Researcher: The target is the sugar-specific transcriptional regulator TrmB from Haloferacales, or possibly one domain of it. The site spans a helical face and neighbouring strands joined by an acidic loop. The binder is an antibody Fv, numbered sequentially along each chain.

Target: MQQTVPTIEVPGELNSPAAKLVYLYLTTHDGASITDLQDGLEMKKISLYSILGTLSKRGFVRQDEERYHIAN

Starting design: VH: EVQLQQSGPELVKPGASVKISCKTSGYTSKSLTVYWVKQSLGKSLEWIGGNYSGSDDTTYKQFFKGKATLTVDKSSSTAYMELRSLTSEDSAVYYCARFIYRNSGYEDFWGQGTSVTVSS VL: DIVMTQSQKFMSTSVGDRVSVTCKSSQNLVYVLAWYQQKPGQSPKALIYSADYRLSGVPDHFTGSGSGTDFTLTISNVQSADLAEYFCQQKYDSPKTFGGGTKLEIK

The predicted pose of the binder on its target:
Amino acid sequence: MQQTVPTIEVPGELNSPAAKLVYLYLTTHDGASITDLQDGLEMKKISLYSILGTLSKRGFVRQDEERYHIAN
Amino acid sequence: EVQLQQSGPELVKPGASVKISCKTSGYTSKSLTVYWVKQSLGKSLEWIGGNYSGSDDTTYKQFFKGKATLTVDKSSSTAYMELRSLTSEDSAVYYCARFIYRNSGYEDFWGQGTSVTVSS
Amino acid sequence: DIVMTQSQKFMSTSVGDRVSVTCKSSQNLVYVLAWYQQKPGQSPKALIYSADYRLSGVPDHFTGSGSGTDFTLTISNVQSADLAEYFCQQKYDSPKTFGGGTKLEIK
């Protein structure tokens, strides 16, 4: 059985390993709450909000109805 | 145009229950995430609780656990708050609100408020 | 619960002035704070999300700033239509508590 795995690309300007993990998590999930990210990545809420703030300001993520998504 | 329409004013006796509705028109999404806020006359806004993003996941401020029950009906785009065992301290204006991302920006929408008056 | 303190309950200003409404949190919010305006007889309206993000349709004379525990809403070139009460709200953790409000009067 042949399957193609989608190429998951992390923007090169994301230098932090933690930021790359958050971004990657969101590319592979259909939206995530702050609690989903805490549980899935085992990261503290304060760190997640800091990372999500940076990603949002750079246009990589958005929030819709309390869930974070990769920005289209 | 997106609007949140709340049910009309309620005048009730102590001990009764009321159920306030909040219907969204002009917008449809996979989830129906709604917040509820209490405002007593001349006082600040008080967060009651909210339903989150397409789940049964409902959060309440501790004081409102047992006082309020928040539910949603996605098929009618309507959220509900039932307040039980009413006392004069429950007399207030109650708002529903939504925070929506659309048209490449963030918007909030609030219902017009539902006045609840508990008379002795 | 996270306590939000707006130390000024009332502020008086004049048309054309610059005024700052402050809000202090009992814990570090990073930036997870919103500002609301409520005009007399109306529902609240969000002005600022995430400390400094102005919502769609909000005039650019409203500016949010701050992080951590100290946040400011600045209204430059105050207009008569800015007569309202202003509330901060932390959205960092549930319950998502509001400040006590600051009533802005135009003299």
């Amino acid at each position: 059985m042949q399957q193609t795995v989608p190429t998951i690309e992390v923007p090169g300007e994301l230098n932090s390993p933690a930021a790359k993990l958050v971004y990657l998590y969101l590319t592979t999930h259909d939206g995530a709450s702050i609690t989903d990210l805490q549980d899935g990545l085992e990261m503290k809420k304060i760190s997640l909000y800091s990372i999500l703030g940076t990603l949002s300001k750079r246009g990589f993520v958005r929030q819709d109805e309390e869930r974070y998504h990769i920005a289209n | 145009e997106v609007q949140l329409q709340q049910s009309g004013p309620e005048l009730v006796k102590p001990g009764a229950s009321v159920k306030i509705s909040c219907k969204t028109s002009g917008y449809t999404s996979k989830s129906l995430t709604v917040y509820w806020v209490k405002q007593s006359l001349g006082k600040s806004l008080e967060w009651i609780g909210g339903n989150y993003s397409g789940s049964d996941d409902t959060t309440y401020k501790q004081f409102f656990k047992g006082k309020a029950t928040l539910t949603v009906d996605k098929s009618s785009s309507t959220a509900y708050m039932e307040l039980r065992s009413l006392t004069s301290e429950d007399s207030a204006v109650y708002y529903c609100a939504r925070f929506i991302y659309r048209n490449s920006g963030y918007e909030d929408f609030w219902g017009q408020g539902t006045s609840v008056t508990v008379s002795s | 619960d996270i306590v939000m303190t707006q130390s000024q309950k009332f502020m008086s200003t004049s048309v054309g002035d610059r005024v700052s409404v402050t809000c202090k949190s009992s814990q570090n919010l990073v930036y997870v704070l919103a500002w609301y305006q409520q005009k007399p007889g109306q529902s609240p309206k969000a002005l600022i999300y995430s400390a400094d993000y102005r919502l769609s349709g909000v005039p650019d004379h409203f500016t949010g700033s701050g992080s951590g525990t100290d946040f400011t809403l600045t209204i430059s070139n105050v207009q008569s239509a800015d007569l309202a009460e202003y509330f901060c709200q932390q959205k960092y953790d549930s319950p998502k508590t509001f400040g006590g409000g600051t009533k802005l009067e135009i003299k």

Modeller: All structures and outcomes here are computed rather than measured, so real binding may differ. VL mainly covers the target's helical face at K45, I46, Y49 and K57, while VH meets the strand and loop from R62 to E66.

Researcher: Is VH F99S+VH Y106F+VL Y92N an upgrade?

Modeller: No, a large predicted downgrade. In the parent, our best design so far, VL Y92 lies against target K45, I46 and Y49, VH Y106 hydrogen-bonds to the backbone of target Q63, and VH F99 grazes target E65. The mutant loses two rings and a hydroxyl and cannot be placed reliably, so no single loss takes the blame.

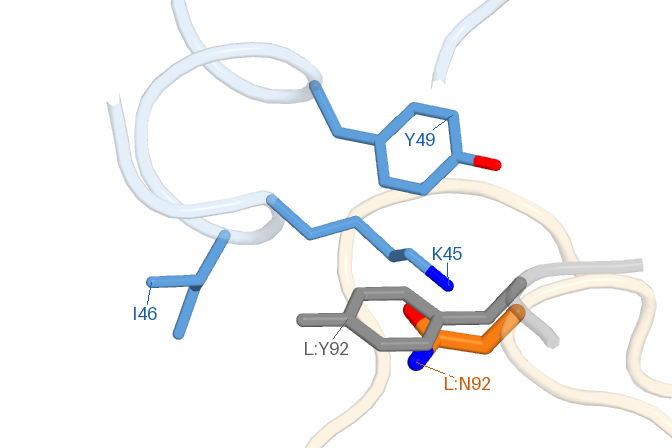
VL Y92N laid onto the parent's pose, with the old side chain gray, the new one orange, and target K45, I46 and Y49 blue. Each close-up shows one of several predicted models, with close polar atoms joined by dashes; the text goes by what most predictions agree on, which may be fewer bonds.

Researcher: What happens to binding with VH Y106H+VL Y31Q+VL D93W?

Modeller: It is predicted to fall sharply. VL Y31 normally rests on target Y49 and G53 and hydrogen-bonds to their backbones, while VL D93 forms a salt bridge with target K45. Glutamine lacks the ring, tryptophan lacks the charge, and histidine at VH 106 has less reach toward target Q63. Any of these could matter, but the new contacts are uncertain.

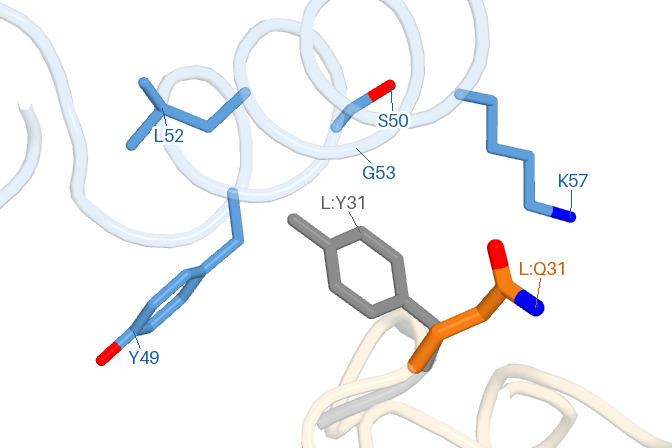
VL Y31Q laid onto the parent's pose, with target Y49, S50, L52, G53 and K57.

Researcher: Would VH S29A+VH L32V+VL V32A hurt the binder's grip?

Modeller: Yes, it would greatly weaken predicted binding. In the parent, VH S29 hydrogen-bonds to target E65, VH L32 brushes that glutamate, and VL V32 sits against target Y49. Trimming all three leaves no dependable pose, perhaps because both halves of the interface lose support together.

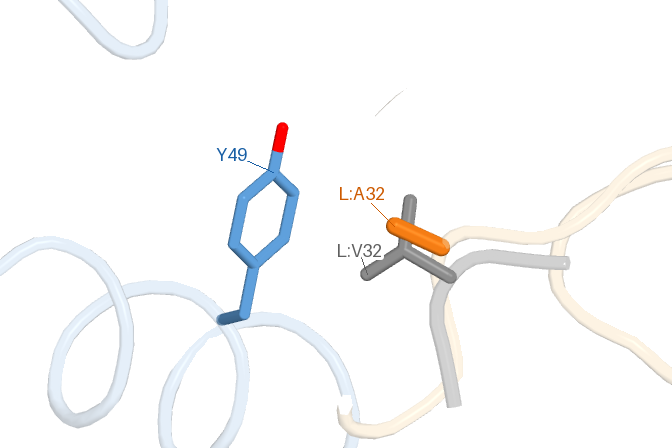
VL V32A beside target Y49.

Researcher: Would it bind better or worse after VH Y27I+S29R+S53P?

Modeller: Far worse, by prediction. Bulky arginine replaces the small serine bonded to target E65. VH Y27 only skims target D64 and E65, as VH S53 does target R67, but isoleucine and proline could reshape their loops. With no trustworthy pose, there is no evidence that the arginine finds an acidic partner.

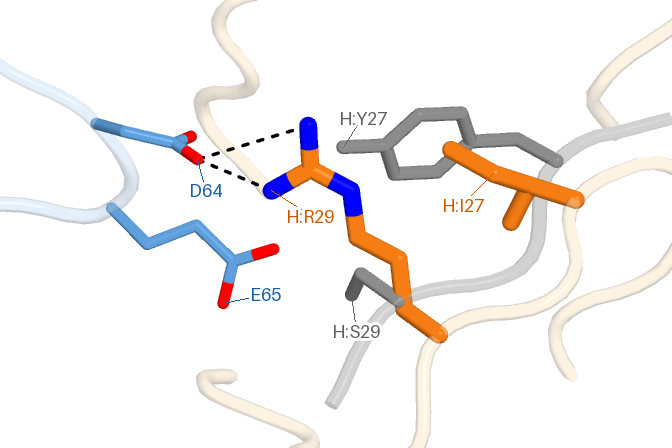
VH S29R and Y27I near target D64 and E65.

Researcher: Is the VH S53Y+VH F99M+VL Y92Q mutant predicted to be the better binder?

Modeller: No, predicted much worse. Both VH positions start with marginal contacts, whereas VL Y92 lies across target K45, I46 and Y49. Losing that ring is a plausible cause, though the mutant has no settled placement and the VH mutations may contribute.

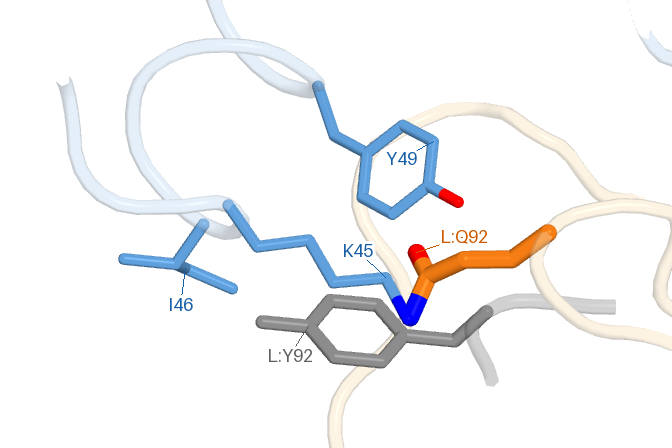
VL Y92Q with target K45, I46 and Y49.

Researcher: What does VH D108E do to binding?

Modeller: It severely weakens modelled binding. This CDR-H3 aspartate has no lasting contact with the target, yet one extra methylene leaves the complex without a reliable pose. The contacts do not explain it; an effect on loop shape is one possibility.

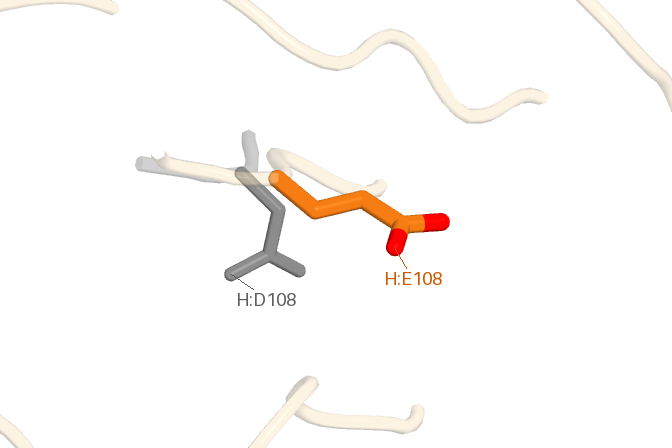
VH D108E, with no target residue close enough to draw.

Researcher: Is VH S55K an upgrade?

Modeller: Yes, a predicted upgrade, and it becomes the parent. The CDR-H2 serine has no regular partner, while lysine just reaches target D36 and D39, suggesting a loose attraction between opposite charges. Elsewhere, VH Y27 gains a hydrogen bond to target D64 and VH Y35 loses its hold on target E66, so the benefit may not be purely local.

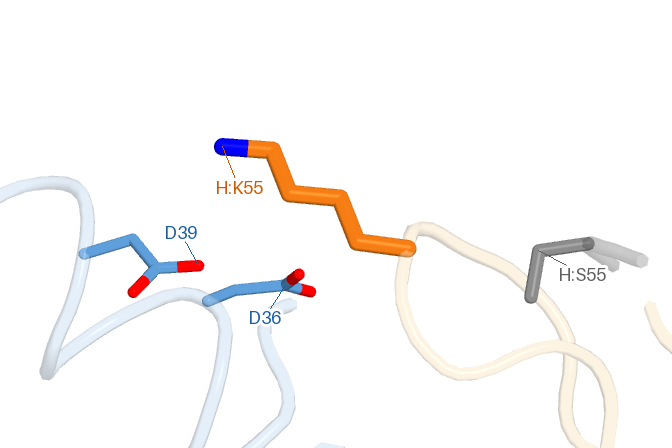
VH S55K near target D36 and D39, with the old binder laid onto the new pose.

Researcher: What happens to binding in the VL Y92F mutant?

Modeller: It is expected to stay put, so the parent keeps tyrosine. Phenylalanine still lies against target K45, I46 and Y49 and keeps the hydrogen bond from its own backbone to Y49. The bond to the backbone of target I46 goes, and one to K45 appears. The hydroxyl seems dispensable.

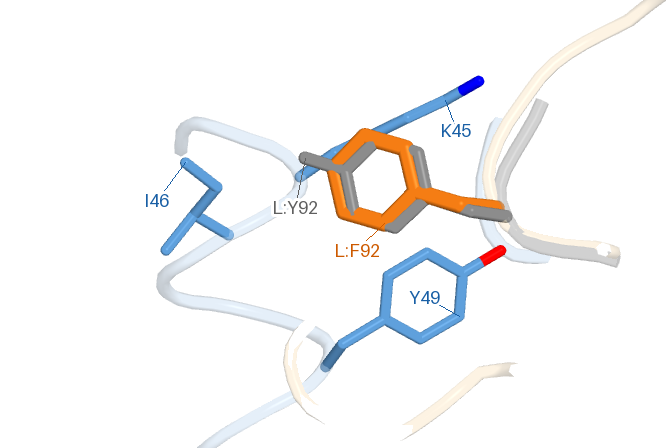
VL Y92F with target K45, I46 and Y49.

Researcher: Would VH T33D hurt the grip?

Modeller: No, predicted binding holds steady, and the parent is unchanged. Threonine rests against target E65, whereas aspartate only brushes D64 and E65. VH F99 settles against target E65, perhaps offsetting the hydrogen bonds lost from VH Y27 and S29. An acid beside two acids might seem costly, but no net penalty shows.

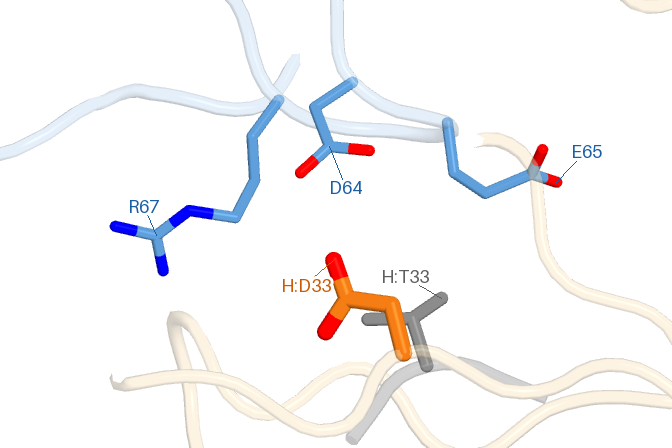
VH T33D near target D64, E65 and R67.

Researcher: Would it bind better or worse after VL Y92D?

Modeller: Much worse, the prediction says. Aspartate could in principle pair with target K45, but no reliable pose emerges. A short, charged side chain is probably a poor replacement for a ring covering the nonpolar surfaces of target I46 and Y49.

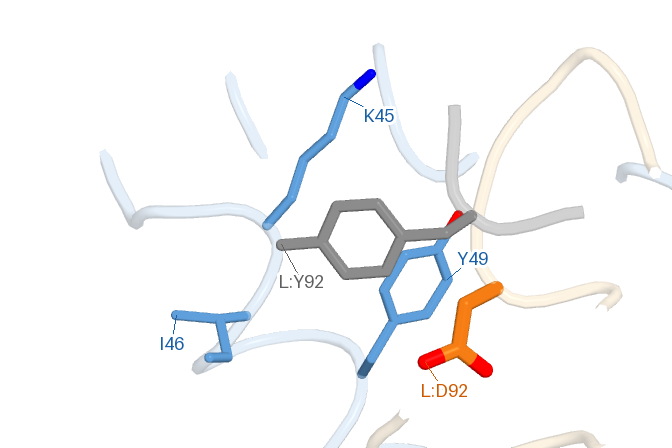
VL Y92D with target K45, I46 and Y49.

Researcher: Is the VL Y92L mutant predicted to be the better binder?

Modeller: No, predicted far worse. Leucine is hydrophobic, yet this mutant cannot be positioned with confidence either. Since phenylalanine is tolerated, the patch formed by target K45, I46 and Y49 appears to need a broad, flat aromatic ring.

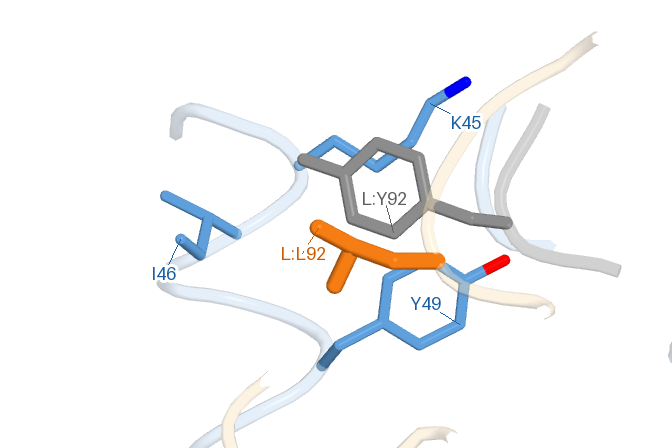
VL Y92L with target K45, I46 and Y49.

Researcher: What does VH K55H do to binding?

Modeller: It weakens computed binding, so lysine stays. Histidine grazes target D36 and R67 instead of D36 and D39, and the hydrogen bond from VH Y27 to target D64 disappears. Histidine is shorter and mostly neutral, so, like the original serine, it probably offers those aspartates less attraction.

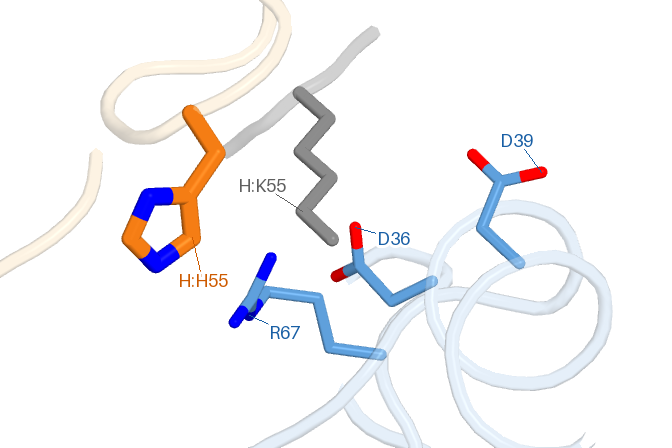
VH K55H near target D36, D39 and R67.

Researcher: Is VH T33D+I100L+Y101W an upgrade?

Modeller: Yes, a predicted upgrade, and all three mutations join the parent. VH L100 sits against target D64, which isoleucine only skims. VH W101 keeps the tyrosine's contact with target R62 but trades those with D64 for a backbone-to-backbone hydrogen bond with Q63. VH D33 rests on target E65, as threonine does.

The neighbours adjust too. Target D64 gains a salt bridge with VH R98 and a hydrogen bond from VH S29 in place of VH Y27. Target E65 loses its bonds to VH S29 and S31 but gains contact with VH Y35. CDR-H3 may now fit the strand more closely. VH T33D alone is neutral, which suggests the other two matter, but their shares cannot be separated.

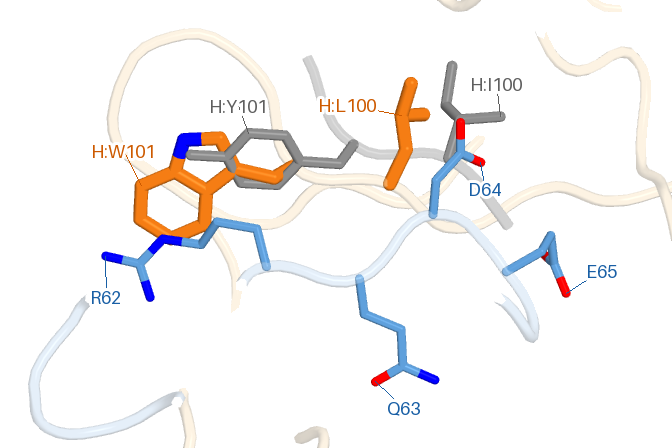
VH Y101W and I100L along target R62, Q63, D64 and E65.

Researcher: Would VH Y106W hurt the grip?

Modeller: Yes, it would weaken predicted binding greatly. Tryptophan keeps the tyrosine's contact with target Q63 and the hydrogen bond to its backbone, but no longer lies against R62. VH S29 also loses its bond to target D64, although VH K55 and F99 gain contact with target D36 and E65, respectively. The larger ring may fit poorly, but these modest shifts hardly explain so large a drop.

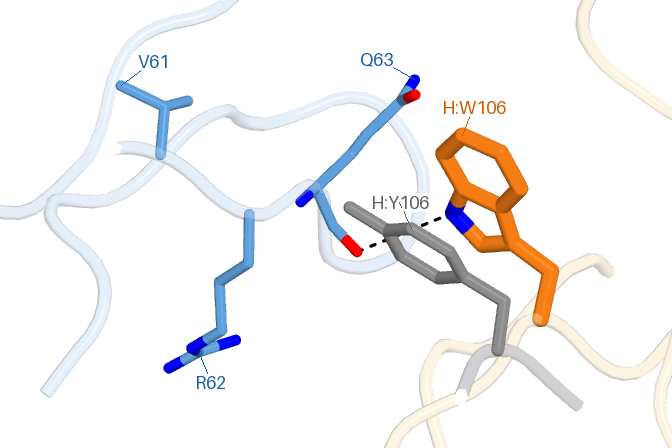
VH Y106W beside target V61, R62 and Q63.

Researcher: Would it bind better or worse after VH Y52F?

Modeller: Neither, predicted binding is similar, and tyrosine stays. Both rings sit against target E66 from CDR-H2, so the hydroxyl appears to add little.

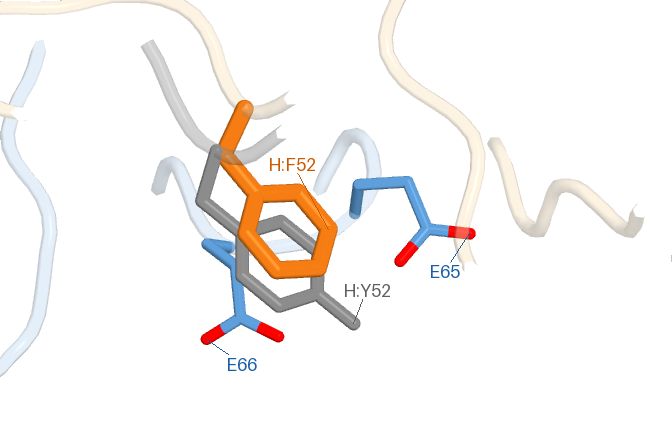
VH Y52F near target E65 and E66.

Researcher: Which design is best overall?

Modeller: The one carrying VH T33D+S55K+I100L+Y101W, with VL unchanged. It is predicted to bind far better than the start, and its interface is modelled with confidence.

Final design: VH: EVQLQQSGPELVKPGASVKISCKTSGYTSKSLDVYWVKQSLGKSLEWIGGNYSGKDDTTYKQFFKGKATLTVDKSSSTAYMELRSLTSEDSAVYYCARFLWRNSGYEDFWGQGTSVTVSS VL: DIVMTQSQKFMSTSVGDRVSVTCKSSQNLVYVLAWYQQKPGQSPKALIYSADYRLSGVPDHFTGSGSGTDFTLTISNVQSADLAEYFCQQKYDSPKTFGGGTKLEIK

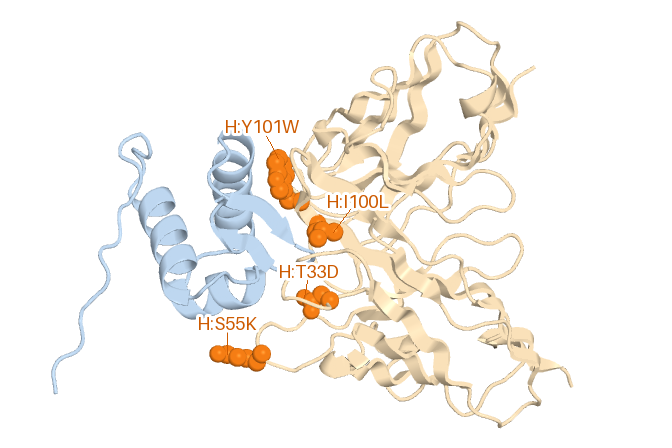
The whole final complex, with the target pale blue, the binder pale orange, and side chains that differ from the start as orange spheres.

Researcher: What does this target want from a binder?

Modeller: On the helical face, the predictions favor aromatic cover around target Y49, with tyrosine or phenylalanine at VL 92 alongside VL Y31 and V32. Salt bridges flank it, from VL D93 to target K45 and VL D52 to target K57, though neither is tested alone.

Along target R62 to D64, they favor VH L100 and W101 as a pair, accompanied by VH D33, and tyrosine at VH 106. The target's acids are met by positive side chains: VH R98 at D64, VL K96 at E66, and a lysine at VH 55 near D36 and D39.

The predictions argue against non-aromatic residues at VL 92, tryptophan at VH 106, and giving up the lysine at VH 55. They also favor keeping VH D108, where even glutamate is costly although the aspartate has no steady partner on the target.